# Substitutions in a nanobody designed against a DUF551 domain-containing protein

Target, a DUF551 domain-containing protein from Rhizobiaceae: MTDSKKIDDGGPAWSPIATADKDADRMLLGIVRNDVLEEVHIGGYRYAINDDEVSCWWSDQADDEVVPTHWAPMIPFAARKAGAQ

Starting nanobody, numbered sequentially along the chain: QVQLQESGGGLVQAGGSLRLSCAASGTTFSKNAYGWYRQAPGKEREFVAAITRAGRTAYADSVKGRFTISRDNAKNTVYLQMNSLKPEDTAVYYCAVFVFGSGPRRTETYWGQGTQVTVSS

This is the structural model for those sequences.
């Protein structure tokens, strides 16, 4: 009896990007196309500081803007939920 | 049914190496993305590394340069090569598979039962 489903205590690890907390420090950013996770990055949201900039999601490893479709917390939802409020 | 089985954990001295394996079944291995997480006693489970279908990777800062995630589609297995181990790497390591369904709200994650890694000083 070693099934992963037996002790699965979490909901989805990944959520649509629209639900992300833009003020969170760092998170996983994912690009899902055709139900497949094609790219994974660590980063967060960057607010524009100049008029010629646009606020965007940013990848630390690419050191560039990314357009993610999904996000996930670095500490899975169950642990984050316990600490968030 | 999706099943993940981790192996390769054990006791190792600081500076040593281990390779963890995660055998997957009950899903189309080559389509999925996978991750490794870890949980030390008294701490929250935390992200370690992830790998996509095409082999793109991401690593937590604490392990970058020391750990390498990889996959072997022919063996339906994901690996975590851990080098330059430190006592702080002591934890139960969990393999995860990320499954995405139809529509942006349909995501699921399945976990293995974990394998213990203990790094002695």
């Amino acid at each position: 009896m070693t099934d992963s489903k037996k002790i699965d205590d979490g909901g989805p690890a990944w959520s649509p990007i629209a639900t992300a907390d833009k003020d969170a420090d760092r998170m996983l950013l994912g690009i899902v196309r055709n139900d497949v996770l094609e790219e994974v990055h660590i980063g967060g949201y960057r607010y524009a500081i100049n008029d010629d900039e646009v606020s965007c999601w940013w990848s630390d490893q690419a050191d560039d803007e990314v357009v993610p479709t999904h996000w996930a917390p670095m500490i899975p939802f169950a642990a984050r939920k316990a600490g968030a409020q | 049914q999706v099943q993940l089985q981790e192996s390769g954990g054990g006791l190792v001295q600081a500076g040593g190496s281990l390779r963890l394996s995660c055998a997957a079944s009950g899903t189309t291995f080559s389509k999925n993305a996978y991750g490794w997480y870890r949980q030390a006693p008294g701490k929250e489970r935390e992200f370690v590394a992830a790998i996509t279908r095409a082999g793109r990777t991401a690593y937590a800062d604490s392990v970058k340069g020391r750990f390498t995630i990889s996959r072997d589609n022919a063996k339906n297995t994901v690996y975590l090569q851990m080098n330059s181990l430190k006592p702080e790497d002591t934890a139960v390591y969990y393999c995860a598979v990320f499954v995405f369904g139809s529509g942006p709200r349909r995501t699921e994650t399945y976990w293995g039962q974990g394998t213990q890694v203990t790094v002695s000083s």

All structures, and all gains or losses in binding described here, are computational estimates rather than measurements.

## Step 1: K31L and F100W

If the binder takes K31L and F100W, its complex with the target is predicted to form far less readily. In the parent sequence, here the starting design, K31 in CDR1 rests against target V36, and F100 in CDR3 sits among target W14, V32, D35, L37 and H70. The variant cannot be placed reliably. Tryptophan may fit this largely hydrophobic site poorly, although the loss of the lysine could also contribute.

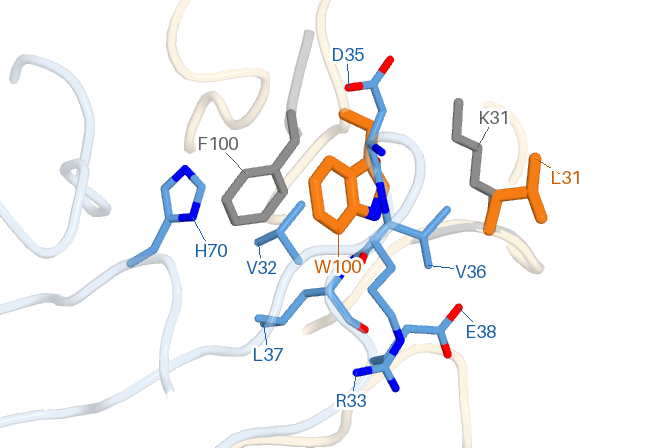
F100W and K31L with target V32, V36, L37 and H70, showing old side chains in gray, new ones in orange and target residues in blue. Only one of the repeated predictions is pictured each time, with dashes for its possible hydrogen bonds; the discussion ignores those that don't recur across predictions.

## Step 2: A54R, F98Y, P104S and E108I

With A54R, F98Y, P104S and E108I, the binder is expected to engage the target much less readily. Of these positions, only F98 in CDR3 has a steady contact in the parent, with target W14. Tyrosine adds a hydroxyl that may be costly to bury there, but no dependable pose emerges to separate this from the other changes.

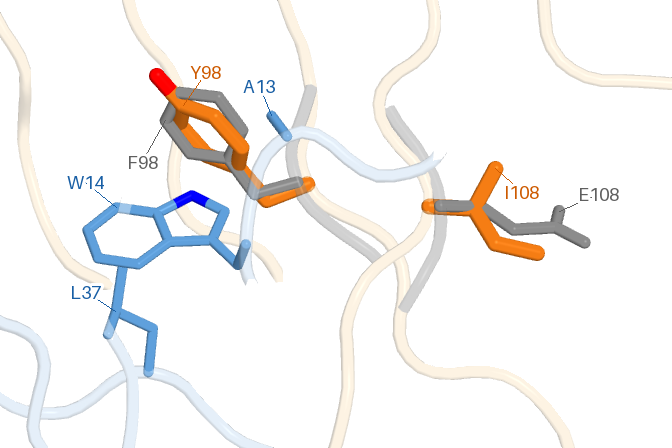
F98Y and E108I with target A13, W14 and L37.

## Step 3: R53L, F98P, P104G and T107R

The variant carrying R53L, F98P, P104G and T107R is predicted to bind far more weakly than the parent. Leucine cannot reproduce the salt bridge from CDR2 residue R53 to target E38. Proline and arginine replace F98 and T107, which both lie against target W14, with T107 also hydrogen-bonding to its backbone. These losses could explain the unresolved pose, and they mask any effect of P104G.

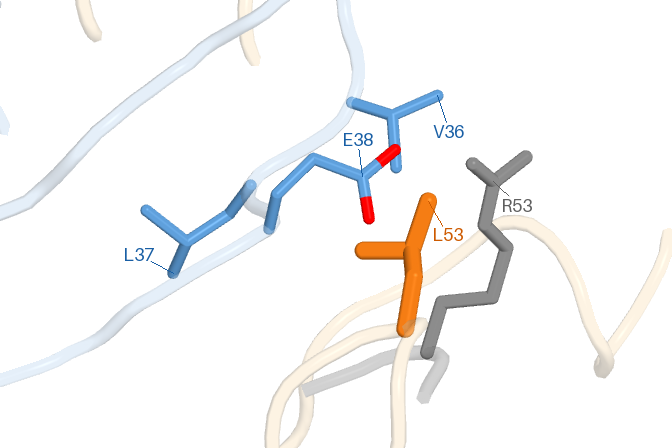
R53L with target V36, L37 and E38.

## Step 4: K31R and T107S

Our model estimates that K31R and T107S together boost binding. Binder R31 trades the lysine's contact with target V36 for a hydrogen bond to the backbone of target N34. S107 gives up threonine's packing against target W14 but keeps the backbone hydrogen bond, suggesting that the hydroxyl matters more than the methyl group.

The pose shifts, so that binder F98 reaches target L37 while binder T52 stops packing against target L37 and V40. Neither substitution can be credited alone, and both enter the parent sequence.

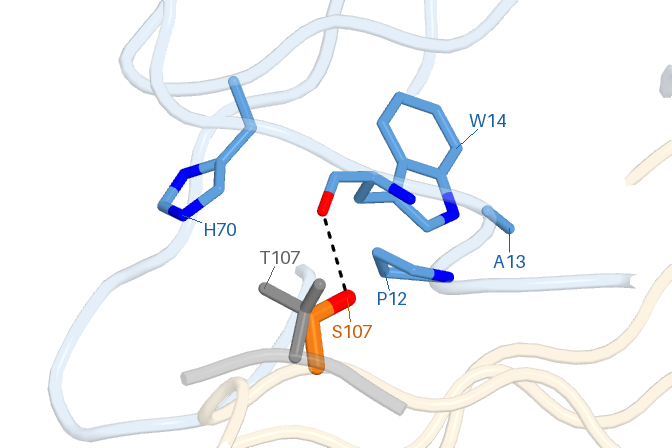
T107S with target P12, A13, W14 and H70.

## Step 5: R56I, T57I, A58S and F98H

If the binder receives R56I, T57I, A58S and F98H, the modelled complex forms far less readily. Isoleucine removes the salt bridge from R56 in CDR2 to target E39, whereas T57 has only glancing contacts to lose. Serine and histidine bring polarity to positions where A58 meets target V40 and F98 meets target A13, W14 and L37. The variant's placement is uncertain, and lost charge pairing or poorer hydrophobic matching could be responsible.

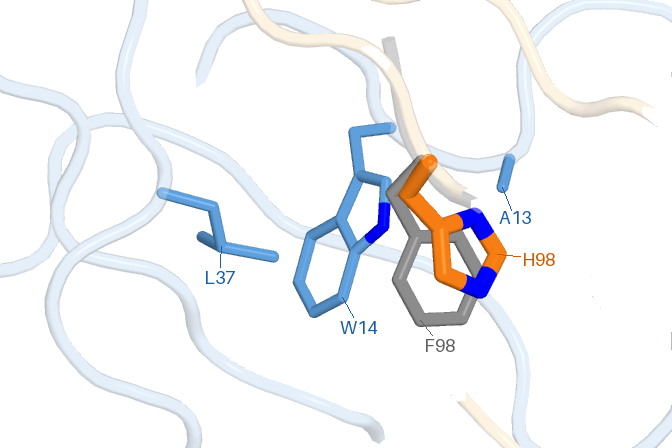
F98H with target A13, W14 and L37.

## Step 6: A58L and S107L

Given A58L and S107L, the binder is predicted to associate with the target much less readily. Leucine is considerably bulkier than the alanine lying against target V40, and it lacks the hydroxyl that S107 offers to the backbone of target W14. Crowding or a lost hydrogen bond may explain why no convincing pose is found.

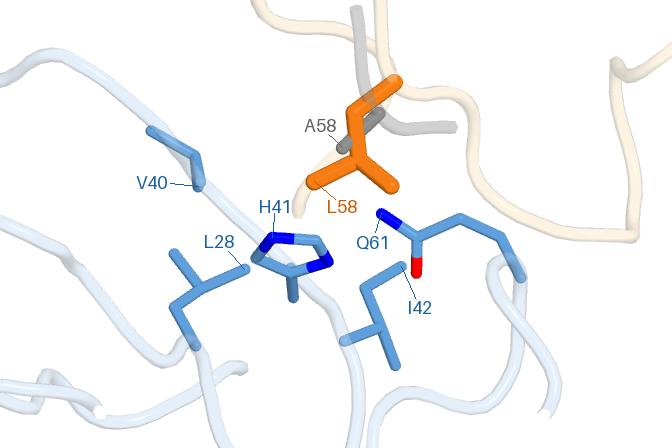
A58L with target L28, V40, I42 and Q61.

## Step 7: F100H and R105Y

The F100H and R105Y variant is computed to bind far more weakly than the parent. Histidine retains a ring but is more polar than phenylalanine, which probably suits target V32 and L37 less well. Tyrosine replaces a CDR3 arginine that leans on target P12. Neither new side chain can be located reliably.

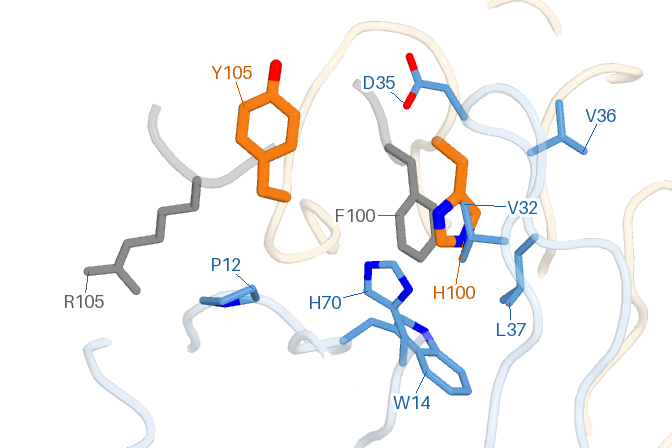
F100H and R105Y with target P12, W14, V32 and L37.

## Step 8: R31G, T52D, G101T and S107R

By our estimate, R31G, T52D, G101T and S107R sharply diminish binding. In the parent, CDR2 residue T52 lies against target E38 and E39 and hydrogen-bonds to the E38 backbone, so an aspartate here may be repelled. The variant also replaces R31 and S107, which bond to the target backbone, and adds bulk where G101 grazes target D35. Its pose remains undetermined.

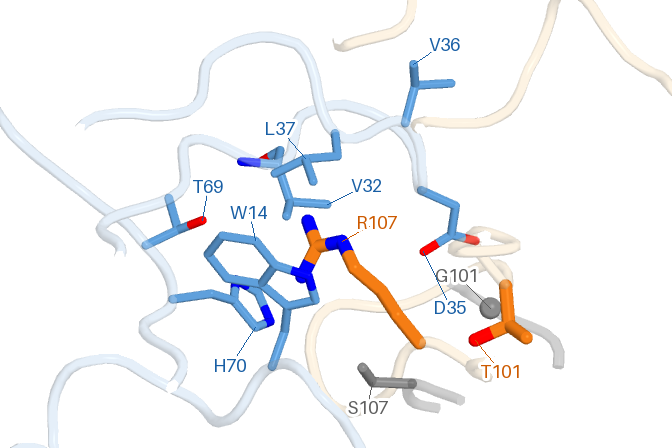
S107R and G101T with target W14, D35 and H70.

## Step 9: R31K, S102G, P104G and E108Q

If the binder undergoes R31K, S102G, P104G and E108Q, its complex is predicted to form more readily. CDR3 positions 102 and 104 previously have no steady contacts. Now G102 makes a backbone hydrogen bond to target D35, and G104 does so to target D35 and H70. The resulting glycine run, from 101 to 104, plausibly lets the main chain approach the target closely.

The restored K31 loses arginine's bond to target N34 and only brushes target V36, while Q108 comes lightly against target D9. As the pose shifts, binder framework residues R45 and W111 gain contact with target F77, and binder F98 leaves target A13. The individual contributions are not separable, and all four substitutions pass into the parent sequence.

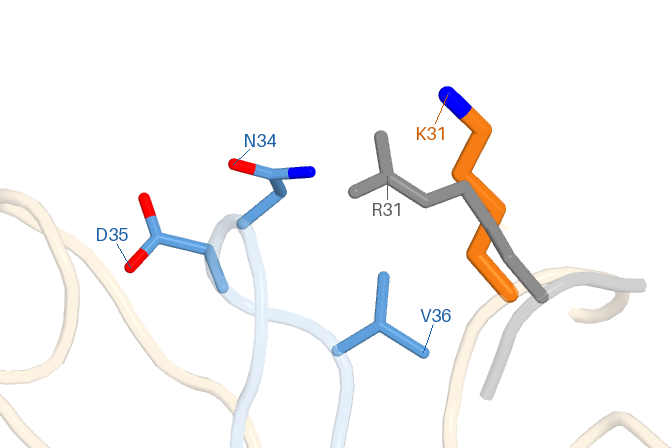
R31K with target N34, D35 and V36.

## Step 10: R53V and A58S

Carrying R53V and A58S, the binder is expected to engage the target far less readily. Valine might still meet target V36, as R53 does, but it cannot pair with the charge of target E38. Serine places a hydroxyl beside nonpolar target V40. Either mismatch could account for the lack of a well-defined complex.

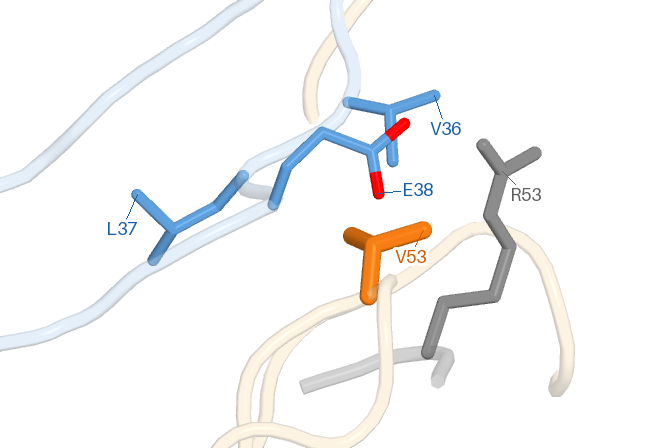
R53V with target V36, L37 and E38.

## Step 11: R56H, G103N, G104L and S107V

The variant with R56H, G103N, G104L and S107V is predicted to bind much more weakly than the parent. Histidine is shorter than arginine and mostly uncharged, making it a poor partner for target E39. Side chains at 103 and 104 may disturb the backbone bonds to target D35 and H70, and valine cannot replace the hydrogen bond from S107 to target W14. No trustworthy pose is available to distinguish these effects.

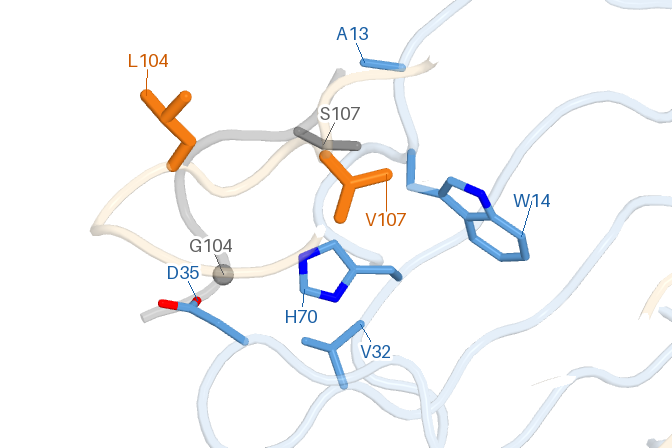
S107V and G104L with target W14, D35 and H70.

## Step 12: K31I, R53M, G102N and G103N

Our model estimates that K31I, R53M, G102N and G103N greatly reduce binding. K31 has little contact to lose. Methionine offers a long side chain like that of R53, but no charge for target E38. The asparagines may hinder the backbone approach of G102 and G103 to target D35, although the variant's position is too uncertain to show this.

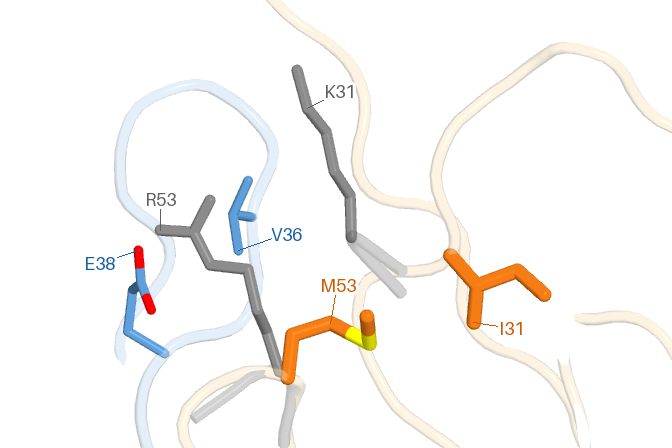
R53M and K31I with target V36 and E38.

## Step 13: R53H, R56E, F98L and T109D

If the binder takes R53H, R56E, F98L and T109D, the computed complex forms far less readily. Both arginines that pair with target E38 and E39 are gone, and E56 presents a like charge. Leucine removes the ring that meets target W14 and L37, while aspartate adds charge where T109 skims target P12, A13 and W14. Charge mismatch is a plausible contributor, but no reliable pose confirms it.

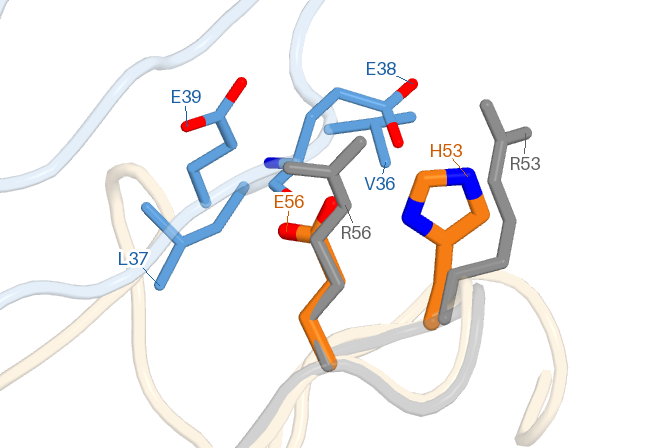
R53H and R56E with target V36, E38 and E39.

## Step 14: R53P and Y59D

With R53P and Y59D in CDR2, the binder is predicted to bind the target much less readily, and it adopts a different pose. P53 lies against target E65 instead of meeting target V36 and E38. D59 has no steady partner, whereas Y59 lightly touches target I42. The missing salt bridge, or proline's restriction of the loop, may undermine the original arrangement.

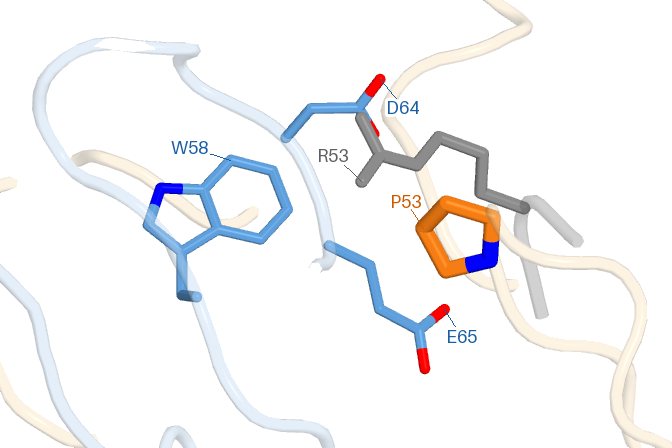
R53P with target W58, D64 and E65.

## Step 15: F100T and G104K

The F100T and G104K variant is computed to bind far more weakly than the parent. Threonine is probably too small and polar to fill phenylalanine's place among target W14, V32 and L37. Lysine could in principle pair with target D35, but may disrupt the backbone bonds made by G104. The new contacts cannot be assigned with confidence.

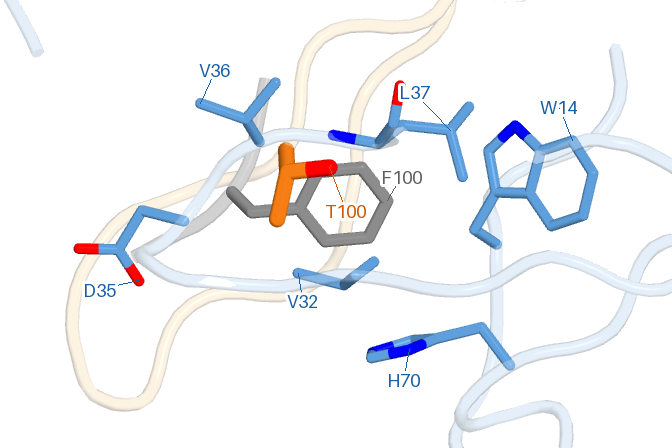
F100T with target W14, V32, L37 and H70.

## Step 16: G55E, A58N, G101S and T109D

By our estimate, G55E, A58N, G101S and T109D strongly diminish binding, leaving the pose unresolved. Asparagine is larger and more polar than A58 and may sit poorly against target V40. G55 has no steady contact, and G101 and T109 touch the target only lightly, so contacts say little about their part in the result.

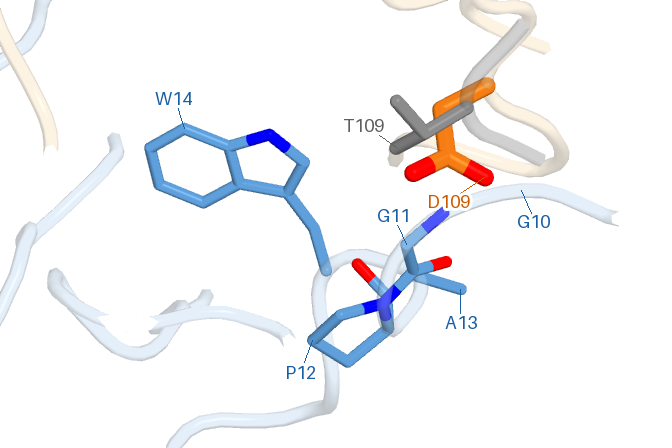
T109D with target P12, A13 and W14.

## Step 17: F100K and G103K

If the binder undergoes F100K and G103K, its complex is predicted to form far less readily. Although the original residues both contact acidic target D35, added positive charge does not yield a credible pose. K100 presumably matches the surrounding hydrophobic residues poorly, and K103 may obstruct the backbone bond that glycine makes.

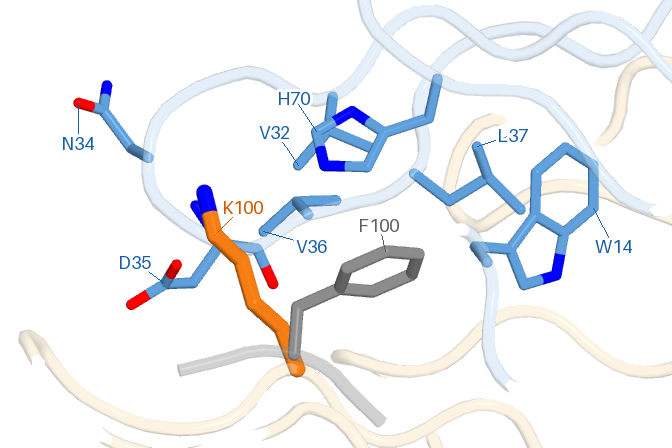
F100K with target W14, V32, D35 and L37.

## The resulting design

The best design overall comes from step 9: QVQLQESGGGLVQAGGSLRLSCAASGTTFSKNAYGWYRQAPGKEREFVAAITRAGRTAYADSVKGRFTISRDNAKNTVYLQMNSLKPEDTAVYYCAVFVFGGGGRRSQTYWGQGTQVTVSS

It differs from the start by S102G, P104G, T107S and E108Q, with position 31 back to lysine. Its predicted binding is far better than that of the starting design, and its modelled interface is moderately confident.

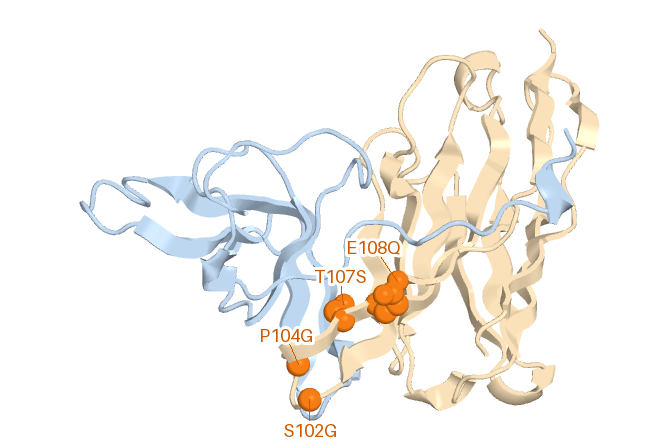
The final complex, with the target in pale blue, the binder in pale orange and side chains that differ from the start as orange spheres.

## What the predictions favor for this target

Every step combines substitutions, so these preferences are inferences. In CDR3, the predictions favor phenylalanine at 98, against target W14 and L37, and at 100, among target W14, V32, D35, L37 and H70. They favor glycines at 102 to 104, whose backbone bonds to target D35 and, at 104, H70. Position 107 suits a small hydroxyl-bearing side chain that can reach the target W14 backbone.

In CDR2, they favor arginines at 53 and 56 to pair with target E38 and E39, an uncharged threonine at 52, and alanine at 58 against target V40. Position 31 in CDR1 accommodates lysine or arginine.

The framework supplies further contacts that no step tests. Binder F47 meets target L28, I42 and M74, binder D61 pairs with target R26, and binder Y37, E44, R45 and W111 cover the target stretch from I75 to F77.

The predictions argue against replacing either phenylalanine, even with another aromatic residue, and against removing the CDR2 arginines or placing acids near the target glutamates. They also disfavor added bulk or polarity at 58, large or purely hydrophobic residues at 107, and side chains within the CDR3 glycine run.